# A nanobody against ClpS

The target is the ATP-dependent Clp protease adapter protein ClpS from Hyphomicrobiales.

Target sequence: MSQDDTVITPKTVIKPKVDKPKLYKVILFNDDYTPREFVEMILQAVFRTGDAVAHRIMITAHQKGSCVVAVYARDIAETKVTEAMDYAKEAGFPLMFTAEPEE

Starting nanobody, numbered sequentially along the chain: QVQLVESGGGLVQPRGSLRLSCAASGFIFSILFMSWYRQAPGKEREMVSTILMRSDATNYSDSVKGRFTISRDNAKNTVYLHMNSLKPEDTAVYYCNAYTEEEKPWGQGTQVTVSS

The two are predicted to dock like this:
Amino acid sequence: MSQDDTVITPKTVIKPKVDKPKLYKVILFNDDYTPREFVEMILQAVFRTGDAVAHRIMITAHQKGSCVVAVYARDIAETKVTEAMDYAKEAGFPLMFTAEPEE
Amino acid sequence: QVQLVESGGGLVQPRGSLRLSCAASGFIFSILFMSWYRQAPGKEREMVSTILMRSDATNYSDSVKGRFTISRDNAKNTVYLHMNSLKPEDTAVYYCNAYTEEEKPWGQGTQVTVSS
């Protein structure tokens, strides 16, 4: 390993004005038809939450009408929403997620 | 790995009844829910019924509500589709599907034909 570990950013670098990457929040919406068990399964399988987090998100969506599940870059958020809604469609439940800009 | 084998299809008269079976084997504790789908010639595969393994909650498409019942026998690791009041429109290949976190195995299907 050479020690040409020159920092990628020189000391007098003109730092580009970096806008923070556009992040998208994934939102779960409550409905009266999808069983709680299914909601928690999707949160764990698609969004990789732990059991306790999935339970809290599901309860919050039930109590408040919706809950933020996670925040991702746009393409990841959209892919995960599509995946989750495809599983819901396969089981015949009207479970709904959206991906919305965080700002 | 989960394997699914459907059985019980056949030829039946209109207004008749038929019971389909889907026997699950392999790593069956990984199954979270199971569904019946059907596909008629020239049509897309459609969901018929679903059962959740922990709660036994069920769901049905509107086209079969009141006529079909999904149930299971945990001792045999088998899910059933009880089809009553059959119509020619129910003619299709019926597929069993399972959802696990790792895979969505399908059976090979069983033909149901309702003669007019």

All structures and binding effects described here are computed, and none has been measured.

## CDR1 and CDR2 around target Phe38 and Ala91

Round 1 makes the replacement Phe33Ser in the binder's CDR1, where the ring lies against target Phe38 and Ala91. Predicted affinity is lower, so the starting design remains the incumbent. No reliable pose emerges, but serine is probably too small and polar to cover this hydrophobic patch.

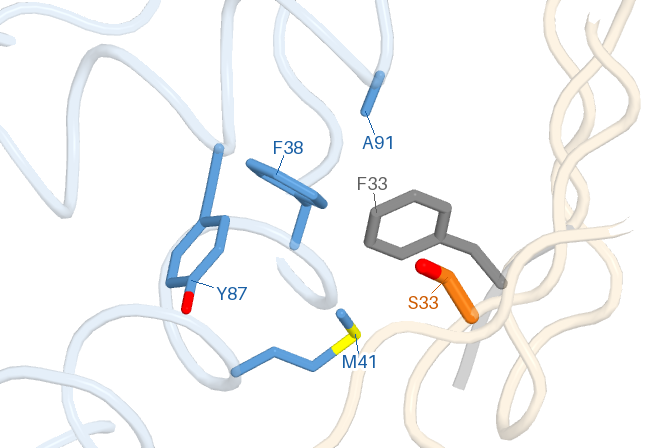
Phe33Ser, with the old side chain in gray, the new one in orange and target Phe38, Met41, Tyr87 and Ala91 in blue. Each close-up shows one of several predicted models, with close polar atoms joined by dashes; the text goes by what most predictions agree on, which may be fewer bonds.

Round 2 tries Asn59Met in CDR2. The asparagine hydrogen-bonds to the backbone of target Ala91 and Gly92 and rests on Phe93. The replacement is computed to be unfavorable. Methionine's placement is uncertain, and its lack of an amide to make those bonds is a likely cause.

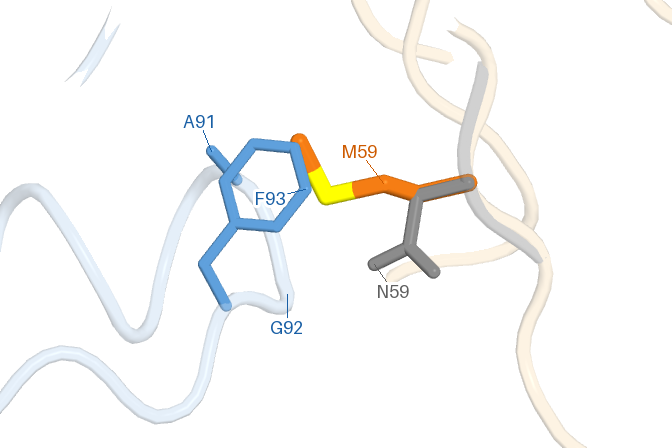
Asn59Met laid onto the incumbent's pose, beside target Ala91, Gly92 and Phe93.

In round 3, Leu32Ala shortens a CDR1 side chain that touches target Met41. This is predicted to diminish binding. The new contacts are unresolved, though a methyl group presumably cannot reach the methionine as leucine does.

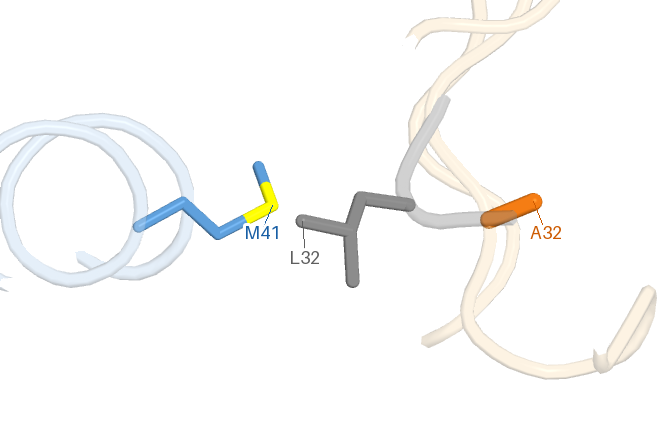
Leu32Ala superimposed on the incumbent's pose, with target Met41.

Round 4 introduces Thr50Tyr in CDR2, where threonine sits against target Ala91 and hydrogen-bonds to its backbone. The change is predicted to destabilize the complex severely. There is no dependable model of the variant, but a long aromatic side chain seems unlikely to fit so close to the target's main chain.

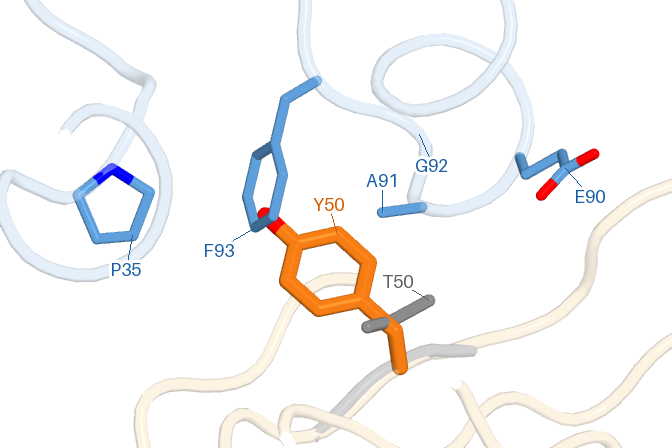
Thr50Tyr laid onto the incumbent's pose, near target Pro35, Glu90, Ala91, Gly92 and Phe93.

## CDR2 between target Pro35 and Phe93

Binder Leu52 nestles among target Pro35, Glu37, Phe38 and Phe93, and round 5 tests Leu52Phe. Predicted binding is greatly reduced, and the variant cannot be placed with confidence. Since both residues are hydrophobic, the trouble is probably the ring's size and flat shape.

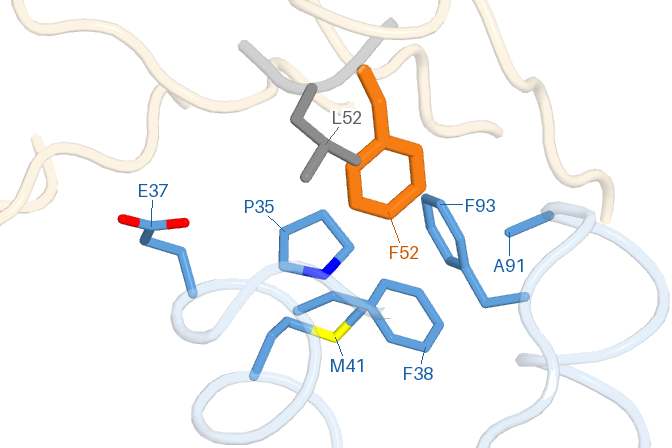
Leu52Phe among target Pro35, Glu37, Phe38, Met41 and Phe93.

Round 6 exchanges the same leucine, with the same neighbors, through Leu52Tyr. Predicted affinity is far lower than the incumbent's. The pose is again uncertain, and tyrosine may add the cost of burying a hydroxyl to that of fitting a ring.

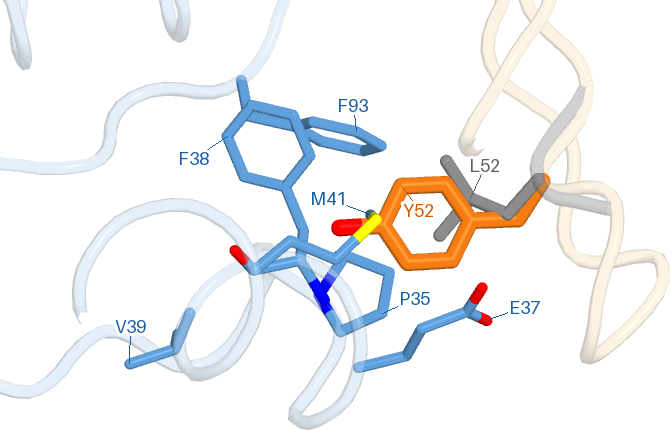
Leu52Tyr overlaid on the incumbent's pose, with target Pro35, Glu37, Phe38 and Phe93.

With Leu52Asp, round 7 puts a charge where the leucine meets target Glu37 and its nonpolar neighbors. This is computed to be strongly unfavorable. No contacts can be trusted, but aspartate would plausibly give up hydrophobic packing and repel the glutamate.

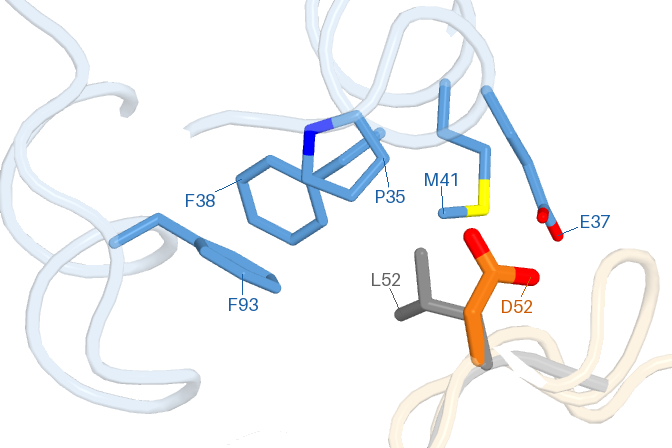
Leu52Asp laid onto the incumbent's pose, facing target Pro35, Glu37, Phe38 and Phe93.

Round 8 tests Asn59His, replacing the amide that bonds to the backbone of target Ala91 and Gly92. Predicted binding is reduced, with no settled pose. Histidine can form hydrogen bonds, so the result suggests that their geometry matters as well.

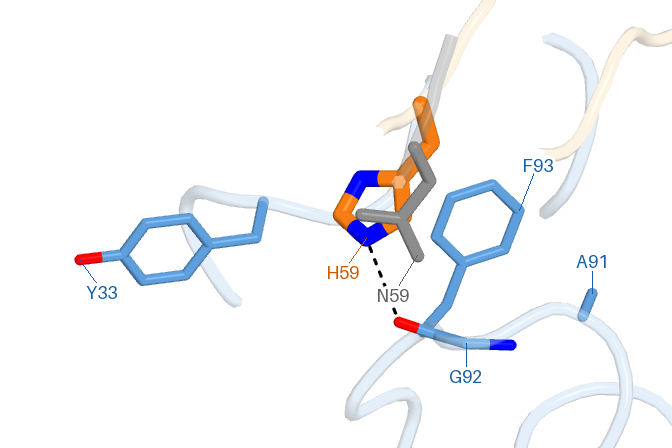
Asn59His with target Tyr33, Ala91, Gly92 and Phe93.

## CDR3 and CDR1 near target Ala45 and Glu90

In round 9, Glu101Asp shortens a CDR3 residue that leans on target Ala45. Predicted binding is essentially unchanged, and the incumbent keeps its glutamate. Aspartate only grazes target Ala45 and Tyr87, which suggests that close packing here contributes little.

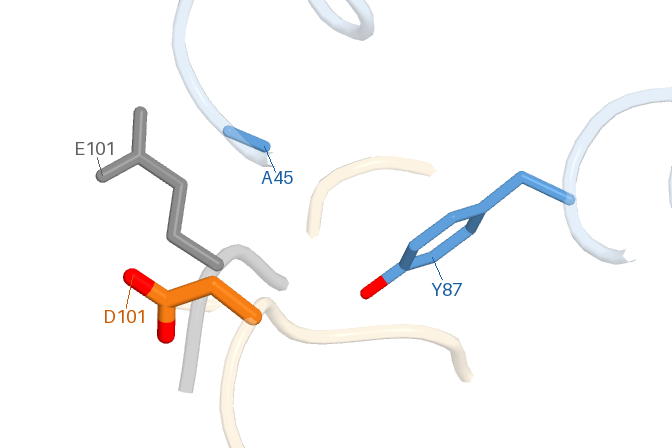
Glu101Asp beside target Ala45 and Tyr87.

Round 10 makes Ser35Arg in CDR1, where serine has only a glancing contact with target Glu90. The replacement is predicted to diminish binding sharply. A salt bridge might seem within reach, but no credible pose supports one, and arginine may simply lack room.

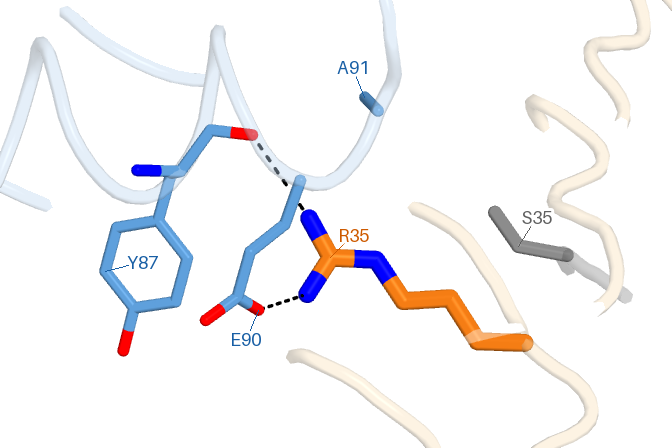
Ser35Arg near target Tyr87, Glu90 and Ala91.

## CDR2 against the target's loops

Round 11 brings Ala57Trp to a CDR2 position that touches target Pro35. Predicted affinity is lower. Tryptophan often stacks well on proline, but here its position is unresolved, and its bulk may push the loop away.

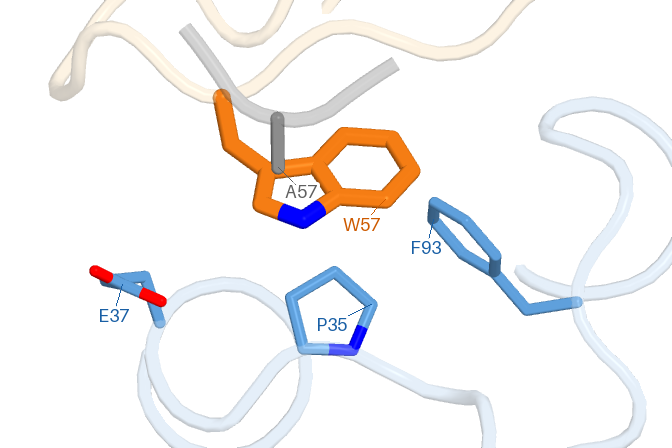
Ala57Trp with target Pro35, Glu37 and Phe93.

Leu52Val, in round 12, trims the side chain lodged among target Pro35, Glu37, Phe38 and Phe93. It is predicted to destabilize the complex, though less than the other replacements at this position. No firm pose is available; valine probably offers suitable aliphatic chemistry with too little reach.

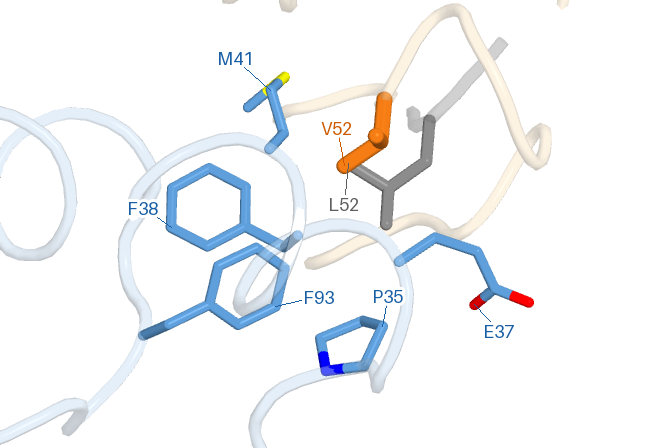
Leu52Val among target Pro35, Glu37, Phe38, Met41 and Phe93.

Round 13 tries Asn59Leu, setting a similarly sized hydrocarbon where asparagine meets target Ala91, Gly92 and Phe93. The change is computed to be unfavorable, and the starting design is still the incumbent. Leucine's contacts are undetermined, but together with methionine and histidine it points to a need for the amide's backbone hydrogen bonds.

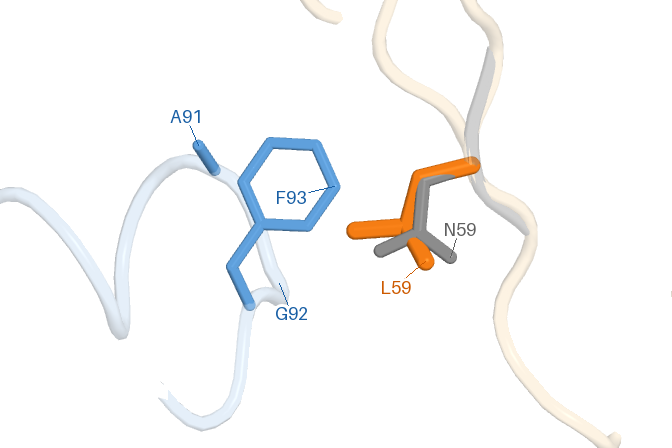
Asn59Leu superimposed on the incumbent's pose, beside target Ala91, Gly92 and Phe93.

## The binder's loops along the target's helices

Round 14 makes Tyr99Asn in CDR3, where the tyrosine lies against target Tyr87. The replacement is predicted to boost binding greatly, and the variant becomes the incumbent. Asn99 keeps the contact with Tyr87, while binder Phe33 gains one with target Met41. The smaller residue may let the neighboring CDR1 settle closer to the helices.

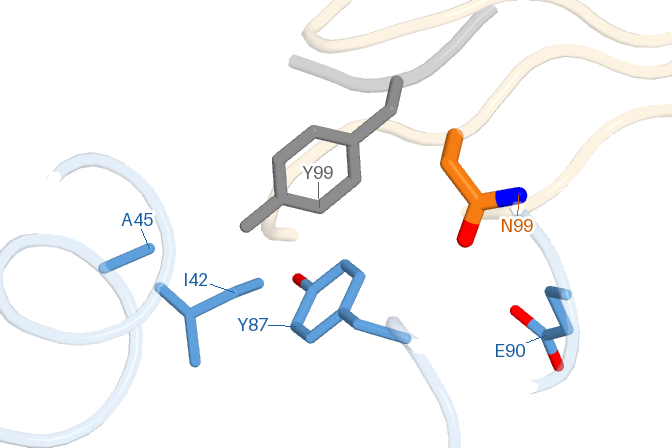
Tyr99Asn with target Ile42, Ala45, Tyr87 and Glu90.

Round 15 adds Met34Ile at a CDR1 position with no persistent target contact. Predicted binding is about the same, and the replacement is not carried forward. Isoleucine also stays clear of the target, which probably explains the indifference. A hydrogen bond appears between binder Asn99 and target Glu90, without evident benefit.

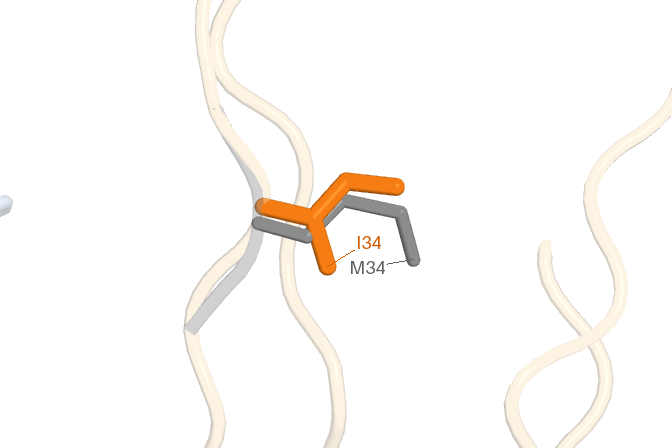
Met34Ile, with no target residue close enough to be drawn.

In round 16 the replacement is Ala57Val. In the incumbent, which carries Asn99, this CDR2 alanine merely brushes target Glu37. Predicted affinity is higher, making this variant the new incumbent. Val57 packs against target Pro35 and Glu37, so a compact branched group seems to fill a space that tryptophan may have overfilled. Elsewhere, binder Leu32 reaches target Ala45 and binder Asn99 hydrogen-bonds to target Glu90, while binder Ser55 loses a hydrogen bond to target Glu37.

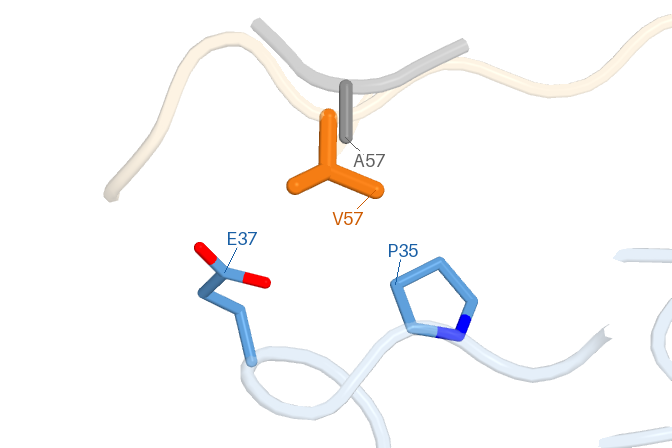
Ala57Val beside target Pro35 and Glu37.

Round 17 tests Phe33Asp on a CDR1 ring that now touches target Phe38, Met41, Tyr87, Glu90 and Ala91. This is predicted to destabilize the complex greatly, and the incumbent stands. The variant has no trustworthy pose. Like serine, aspartate probably leaves the hydrophobic patch uncovered, and it may also repel Glu90.

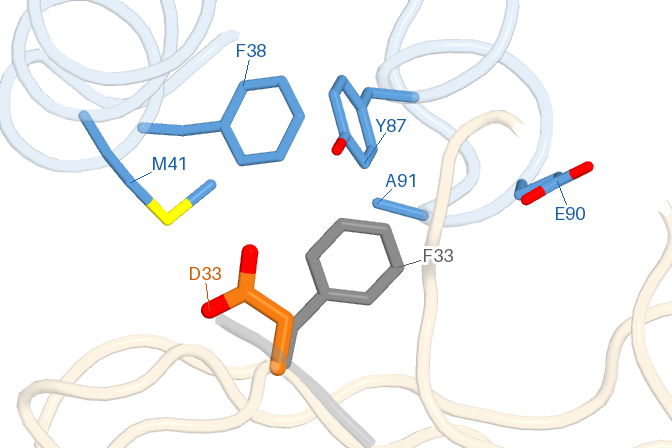
Phe33Asp laid onto the incumbent's pose, with target Phe38, Met41, Tyr87, Glu90 and Ala91.

## The interface as a whole

The best design overall carries Tyr99Asn and Ala57Val. Its interface is modelled with confidence, and its predicted affinity is far higher than that of the start.

Final sequence: QVQLVESGGGLVQPRGSLRLSCAASGFIFSILFMSWYRQAPGKEREMVSTILMRSDVTNYSDSVKGRFTISRDNAKNTVYLHMNSLKPEDTAVYYCNANTEEEKPWGQGTQVTVSS

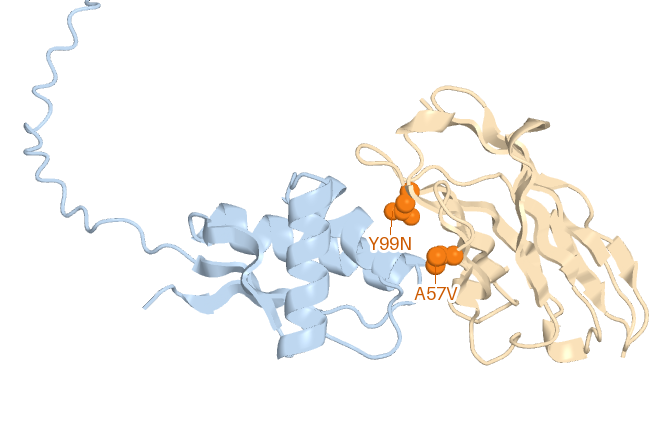
The final complex, with the target in pale blue, the binder in pale orange and the side chains from Ala57Val and Tyr99Asn as orange spheres.

The predictions favor a binder that covers the target's nonpolar surface with closely fitted side chains. Binder Phe33 supplies a ring over target Phe38, Met41 and Ala91, and binder Leu32 extends the cover toward target Ala45. Position 52 prefers leucine to every alternative tried, and position 57 does best with a compact valine beside target Pro35.

Along the target backbone at Ala91 and Gly92, the predictions favor the short hydrogen-bonding side chains of binder Thr50 and Asn59. Beside target Tyr87, they strongly prefer asparagine to tyrosine at binder position 99. The final model also has binder Tyr37 bonding to the backbone of target Glu90, and salt bridges from binder Lys104 to target Glu90 and binder Glu101 to target Arg48, though no round isolates their worth.

The changes to avoid, on these predictions, are added bulk at binder positions 35, 50 and 52, a large ring at 57, shortening at 32, 33 or 52, negative charge at 33 or 52, and loss of the amide at 59.